# Fitting a helical minibinder to a bacterial EF-Tu-like domain

The target is a bacterial translation elongation factor EFTu/EF1A C-terminal domain-containing protein: MIGTDENRAVLHVEVIFWGGKRKSPPSLVSGKYSPHFVVTGTTEYLGVCFLDGTERCAFDETALGNAQPLYPDTIDYAPLENNAEFLIYEGAKVVGKGRVLGRTVPYQVKQQRK

The starting binder has 72 residues: NEEEDLSEEELNRAARIANEFIMEAQGMKSIEELNRAMALFLEKYGKDDKVVQKFLEESYGVARRIVLKALQ

The predicted pose of the binder on its target:
Amino acid sequence: MIGTDENRAVLHVEVIFWGGKRKSPPSLVSGKYSPHFVVTGTTEYLGVCFLDGTERCAFDETALGNAQPLYPDTIDYAPLENNAEFLIYEGAKVVGKGRVLGRTVPYQVKQQRK
Amino acid sequence: NEEEDLSEEELNRAARIANEFIMEAQGMKSIEELNRAMALFLEKYGKDDKVVQKFLEESYGVARRIVLKALQ
């Protein structure tokens, strides 16, 4: 699915960040949190950037987020299908887990509507 | 005492750099290529940043495993 609209789909996820891995949970709303997801039972590191979500995450509590694939032209994001469970990595460090709730293909429109 | 120095911005940057290194490793075809990339990442991002250096060093094992698996 590399290079398709489906491979660019925004991922709607639920996530839990674990205490003891960071001093505080990451911000899902800063636009600057870019972890990897690794789907349970796979080995591929799937880079994403959170666009928004729960404003103040708490450790060990479910938060909601919307994550955009970072490398849709080189990485196949198909493993992140609905209900896929994944681990959240920062480099080599596992910081939490999540599950895919849904996917939304970004709207693509010609910019010259006149 | 020492825990005071890390901001979310510093952690996010270090993680992003380490993740970029791992992402590049997923396209590499030799350990020599990986070691050259590691050296470049350390020079560019790690020489005055101990957090980035630590993240890259920890990520090297993951990246090496990825490259070795691709060579099978």

The site is a patch of target strands and loops. The binder's helix 1 runs from the target's R22 and S27, across its E90, G91 and H36, to its Y45 and Y71. Helix 3 lies alongside, meeting the target's E90, A92, Y45 and T43.

All structures and changes in binding here are computed, with nothing measured at the bench. Each design makes replacements in the best binder so far, the parent sequence, and is compared with it.

## Helix 1 and the target's aromatic patch

The predicted effect of D5E+M23H+M28I is positive. On helix 1, M23 rests against the target's Y71, while histidine reaches both Y71 and I75, perhaps because a flat ring fits that surface well. Binder positions 5 and 28 sit in loops without lasting target contact, though they may still contribute. All three replacements enter the parent sequence.

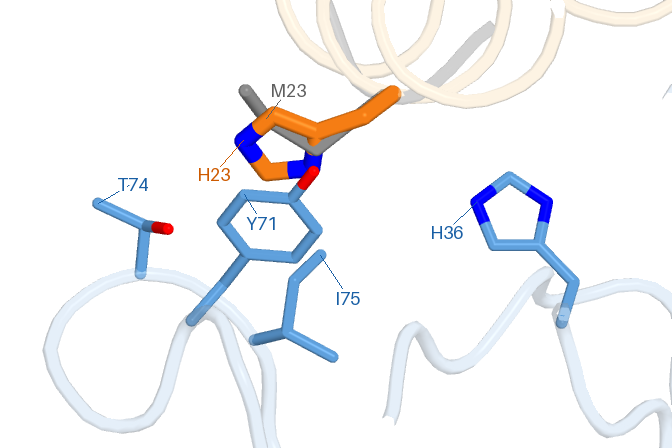
M23H, with the old side chain in gray, the new one in orange, and target residues H36, Y71, T74 and I75 in blue. Here and below, any dashes link polar atoms that lie close in one sampled model; the description keeps to bonds found in a majority of the models.

N19D+H23E+Q26H is predicted to be highly damaging, and the binder can no longer be placed reliably. In the parent sequence, N19 hydrogen-bonds to the target backbone at S34 and G91, and Q26 does so at Y45. Changing both amides while adding negative charge plausibly disrupts the middle of the interface.

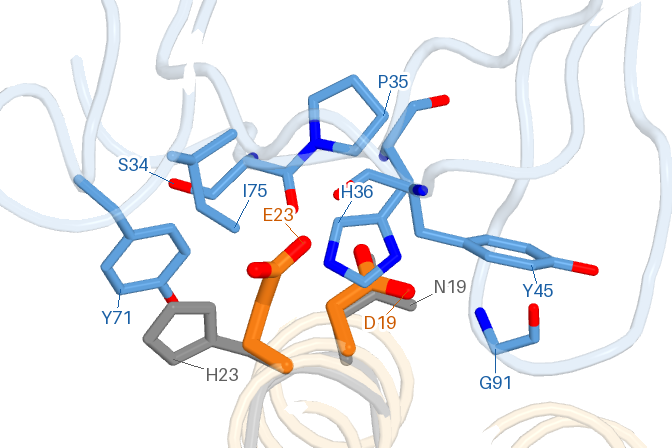
N19D and H23E overlaid on the parent's pose, near target residues S34, H36, Y71, I75 and G91.

With E4K+R16A+Q26V, predicted affinity falls steeply. Binder positions 4 and 16 have little target contact before or after. Q26, however, lies against the target's Y45 and bonds to its backbone, whereas valine has no polar side-chain group and meets the target's I75 instead. The binder's I66 also leaves Y45, so a loosened hold on that tyrosine may explain the result.

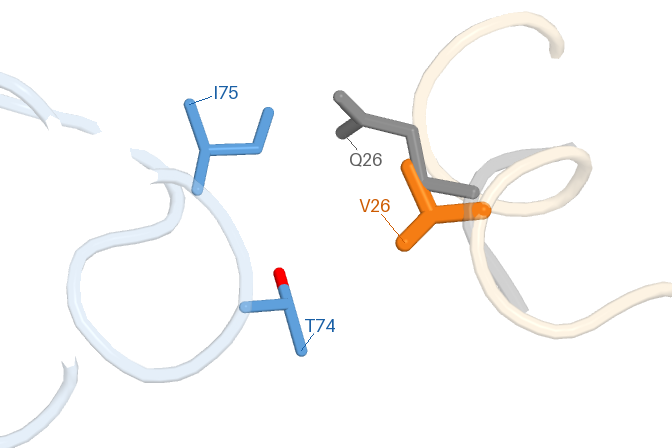
Q26V beside target residues T74 and I75, with the old binder overlaid on the new pose.

E4D+A15N makes the modelled interaction much weaker. Loop position 4 still only grazes the target's K23, and helix position 15 stays against the target's E90. But the binder's contacts shift: E8 leaves the target's P26, and L11 and N12 leave its R22, while new contacts form nearby. The larger asparagine may be nudging helix 1 out of place.

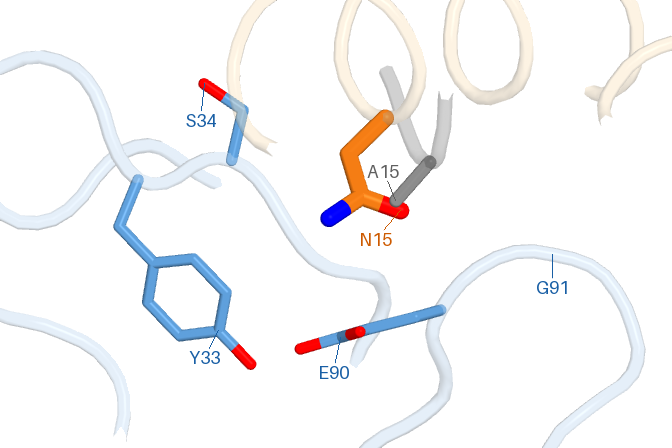
A15N among target residues Y33, S34, E90 and G91.

## Where both helices meet the target

H23E+V62Q is far less likely to bind, by the model, and has no dependable bound structure. V62 on helix 3 normally nestles against the target's Y45 and A92, as H23 does against its Y71 and I75. Both surfaces are largely nonpolar and probably offer poor compensation for stripping water from glutamate or glutamine.

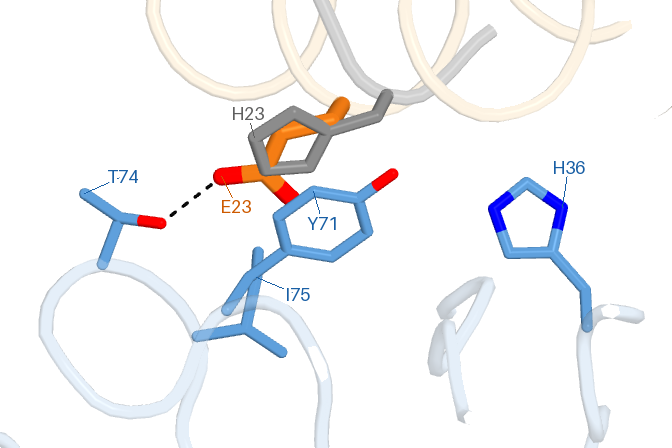
H23E with target residues H36, Y71, T74 and I75.

For H23L+V62D, the predicted effect is strongly negative, and the binder's position is uncertain. Leucine is chemically reasonable beside the target's Y71 and I75, but aspartate puts a charge where valine made hydrophobic contact. That makes V62D a natural suspect, although this pair cannot clear H23L.

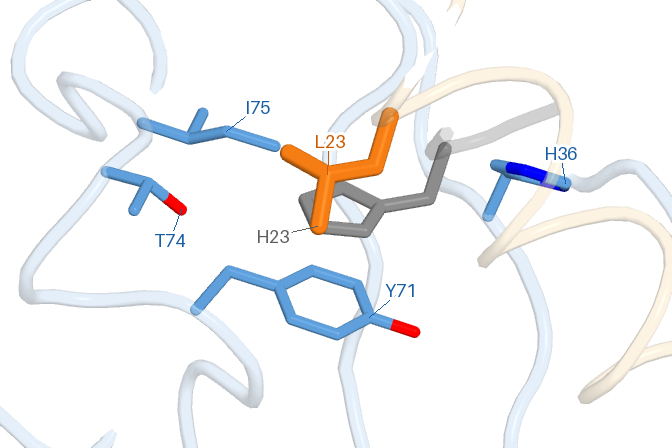
H23L near target residues H36, Y71, T74 and I75.

Predicted affinity falls sharply with N12F+S59F, leaving no trustworthy arrangement of the complex. The binder's N12 hydrogen-bonds to the target's R22 and leans on its Y33, and phenylalanine cannot keep that bond. S59 on helix 3 just brushes the target's G91 and A92, where a large ring may not fit.

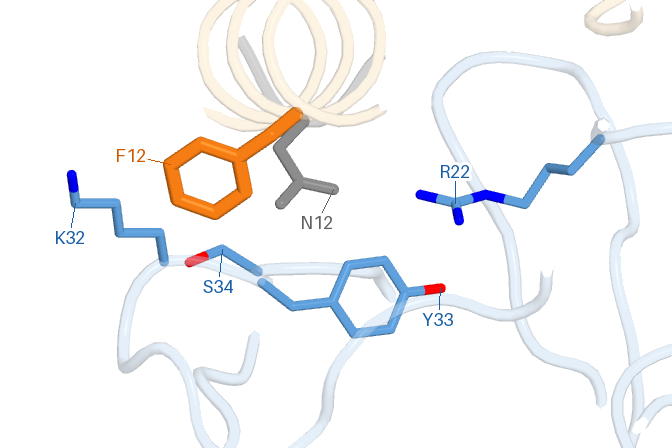
N12F superimposed on the parent's pose, with target residues R22, K32, Y33 and S34.

## Along the face of helix 1

The modelled interaction gets weaker with R16Q+N19D+S59A. Q16 gains a hydrogen bond to the target's K32 backbone, and A59 remains marginal. D19 still bonds to the target's H36 and G91 but loses the S34 backbone. Asparagine's side chain can donate hydrogen bonds as well as accept them, which may suit this spot better than a charged acceptor.

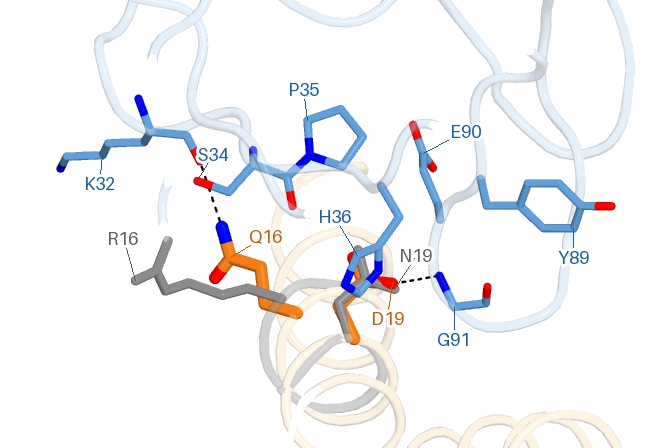
N19D and R16Q amid target residues including K32, S34, H36 and G91.

N12T+I22L+H23Q is predicted to be very damaging, and no clear binding position emerges. The parent's I22 fits among the target's H36, Y45 and G91, where even leucine's different branching might matter. Threonine also shortens the reach toward the target's R22, and glutamine removes the ring beside its Y71, so the blame cannot be assigned.

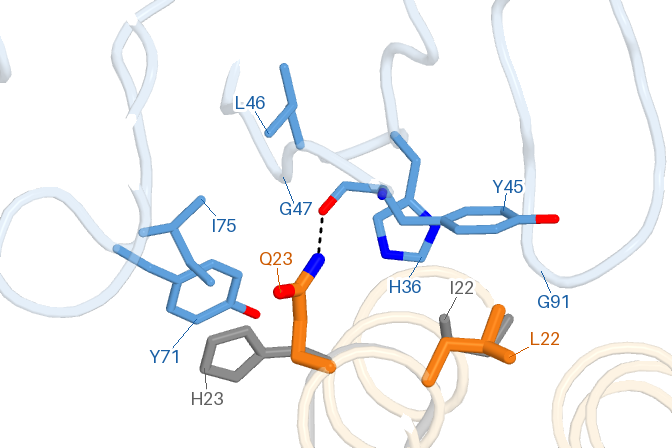
H23Q and I22L with target residues including H36, Y45, Y71, I75 and G91.

E8Q+R16K+E20D has a large negative predicted effect. Each new side chain finds partners on the target: Q8 bonds to R22, S24 and the P25 backbone, K16 lies against S34 and L70, and D20 bonds to Y71. Meanwhile, the binder's N19 loses its hydrogen bonds to the target's S34, H36 and G91. Gains around the edge apparently cannot repay that central loss.

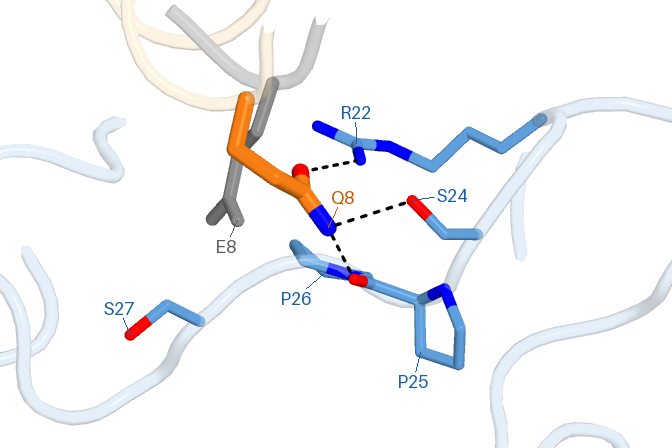
E8Q beside target residues R22, S24, P25, P26 and S27.

## Around the target's E90 and G91

By the model, I22Q+F55N+K69I is much less likely to bind, and its placement is unresolved. Glutamine brings a polar group into the snug position held by I22. On helix 3, the design gives up a light touch on the target's E90 and K93, along with K69's hydrogen bond to the target's T43. Any of these could contribute.

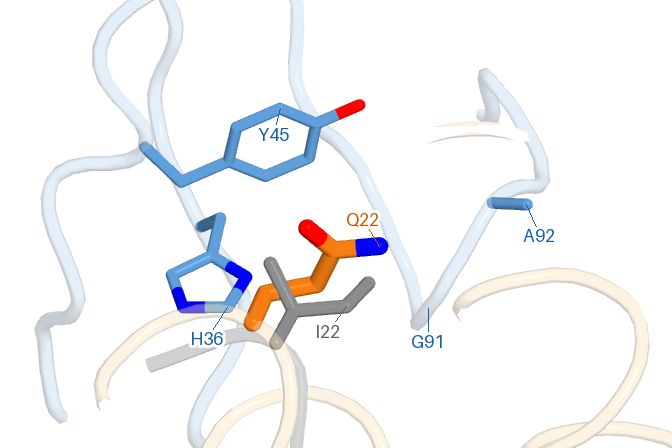
I22Q among target residues H36, Y45, G91 and A92.

With A15S+F55M+I66V, predicted affinity rises. S15 keeps alanine's contact with the target's E90, and V66 keeps isoleucine's with the target's Y45. M55 skims the target's E90 and G91, where phenylalanine skimmed E90 and K93. Such similar contacts do not explain the gain. This design becomes the parent sequence.

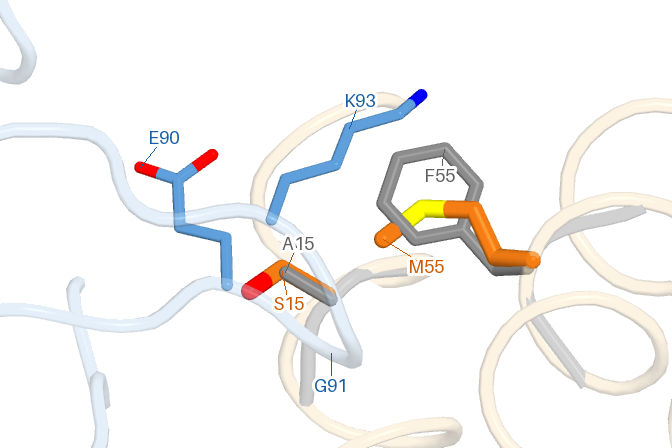
A15S and F55M near target residues E90, G91 and K93.

The modelled interaction gets far weaker with E8D+N19Q+S59W, and the structure is too uncertain to read. Shortening E8 and lengthening N19 preserve their chemistry, but both bond to target backbone, which demands precise reach. Tryptophan at binder position 59 may also crowd the target's G91 and A92, as suspected for phenylalanine.

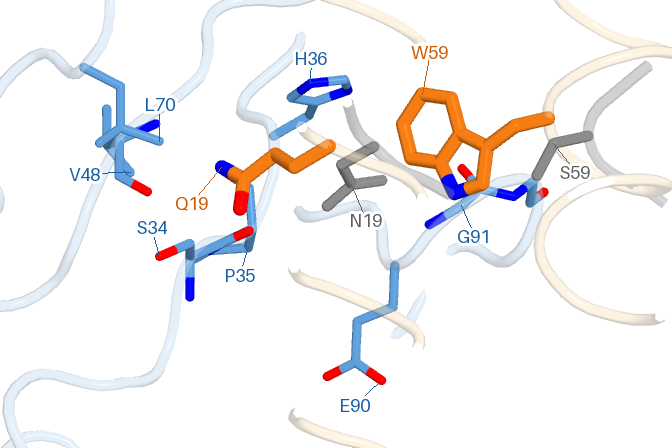
N19Q and S59W overlaid on the parent's pose, near target residues S34, H36, G91 and A92.

## The flanking target loops

E8Y+R16E+Q26I is predicted to be severely damaging, with no convincing bound position. The parent's R16 makes only glancing contact with the target's S34. E8 and Q26, though, tie opposite ends of helix 1 to the target backbone at S27 and Y45, and replacing both may release the helix.

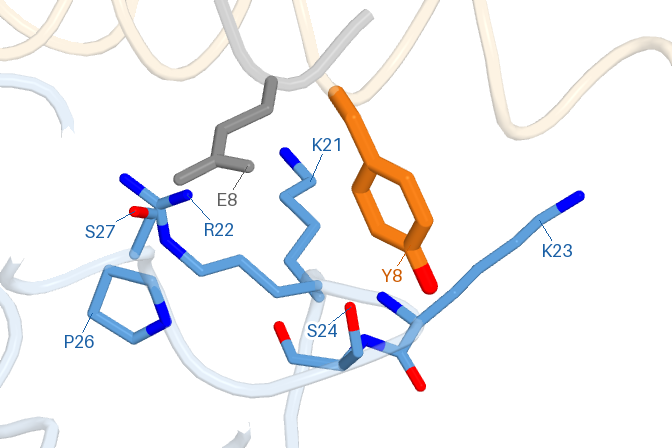
E8Y superimposed on the parent's pose, with target residues including R22, S24, P26 and S27.

Predicted affinity falls with N12E+E20K. E12 forms a salt bridge with the target's R22 but gives up its Y33 contact, and K20 loses the hydrogen bond that E20 makes to the target's Y71 in this parent. The binder's E8, L11 and S15 also lose contacts. An attractive charge pair does not guarantee a better interface overall.

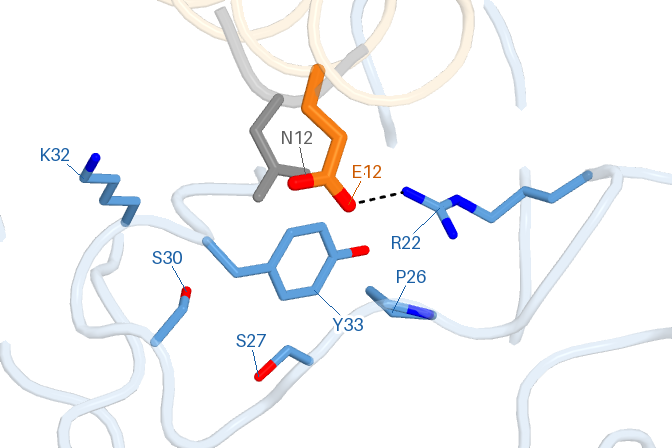
N12E with target residues including R22, S27, K32 and Y33.

The predicted effect of H23L+K54D is strongly negative. Leucine covers the target's Y71 and I75 as histidine does, and binder position 54 has no persistent contact either way. The binder's E20 loses its bond to Y71, while its R16 picks up the target's L70. These modest shifts leave the size of the drop unexplained.

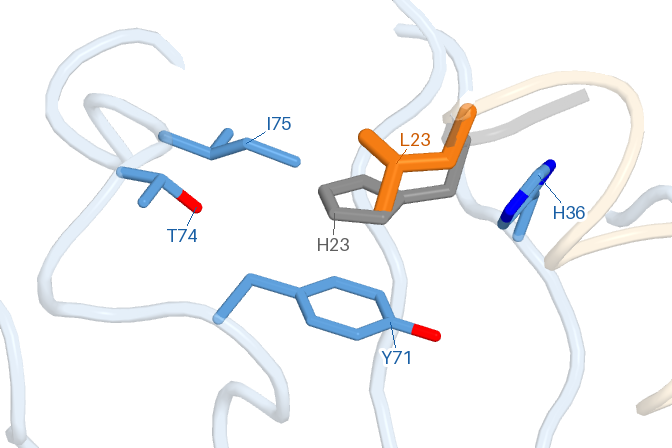
H23L beside target residues H36, Y71, T74 and I75.

S15A+V66I is predicted to be advantageous. Both restore starting residues, which keep their contacts with the target's E90 and Y45, and the binder's M55 now settles against E90. Alanine's preference for helices or isoleucine's extra bulk may help. The design becomes the parent sequence. Only F55M separates it from the earlier D5E+M23H+M28I parent, so methionine accounts for the predicted gain between those two.

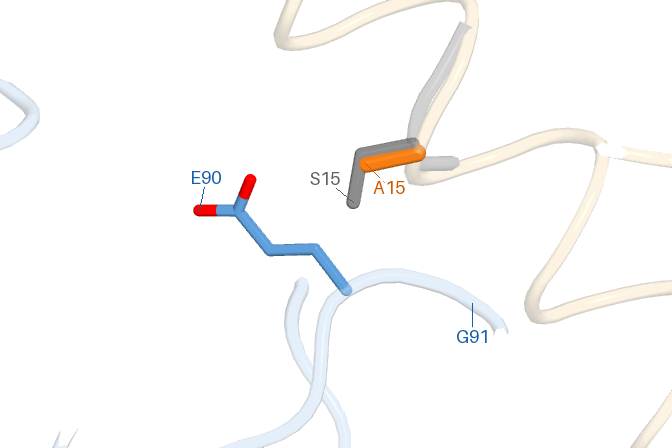
S15A next to target residues E90 and G91.

E8D+L11E+H23R makes the binder far less likely to bind, by the model. D8 trades the target's S27 backbone for a salt bridge with its R22, which E11 still touches. R23 stays against the target's Y71 and I75 and adds a bond to its T74. However, the binder's Q26 loses the target's Y45 altogether, and N19's backbone loses its bond to the target's H36, suggesting that the new contacts unseat helix 1.

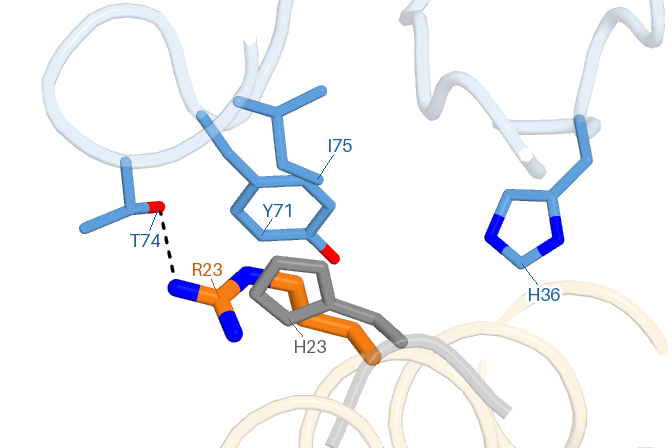
H23R with target residues H36, Y71, T74 and I75.

## The whole interface

The best design is D5E+M23H+M28I+F55M, with a modelled interaction much stronger than at the start: NEEEELSEEELNRAARIANEFIHEAQGIKSIEELNRAMALFLEKYGKDDKVVQKMLEESYGVARRIVLKALQ

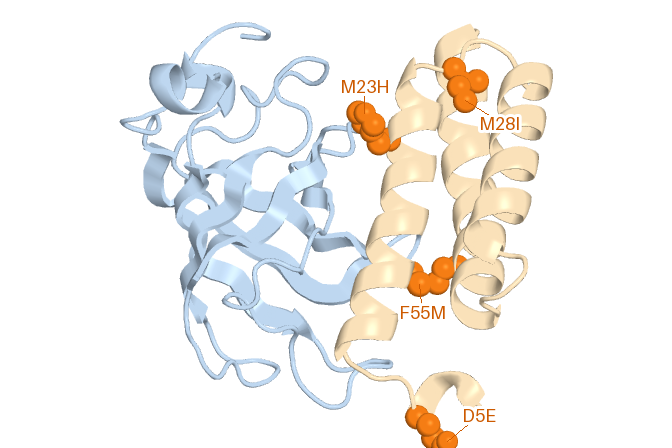
The final complex, with the target in pale blue, the binder in pale orange, and side chains that differ from the start as orange spheres.

The predictions favor a helix 1 that hydrogen-bonds to target backbone: the binder's E8 to S27, its N19 to S34 and G91, and its Q26 to Y45. Between these anchors they favor asparagine at 12 beside the target's R22 and Y33, a small residue at 15, isoleucine at 22 against the target's H36 and Y45, and histidine at 23 against its Y71 and I75.

On helix 3, they favor hydrophobic side chains: methionine at 55 against the target's E90, and valine at 62 and isoleucine at 66 against its Y45. The binder's E58 adds a salt bridge to the target's K93.

Because replacements come in groups, most single-position preferences remain inferences. Still, the predictions argue against bulky rings at binder position 59, polar or charged side chains at 22 and 62, a charge at 23, and any new edge contact that costs N19 or Q26 its hydrogen bonds.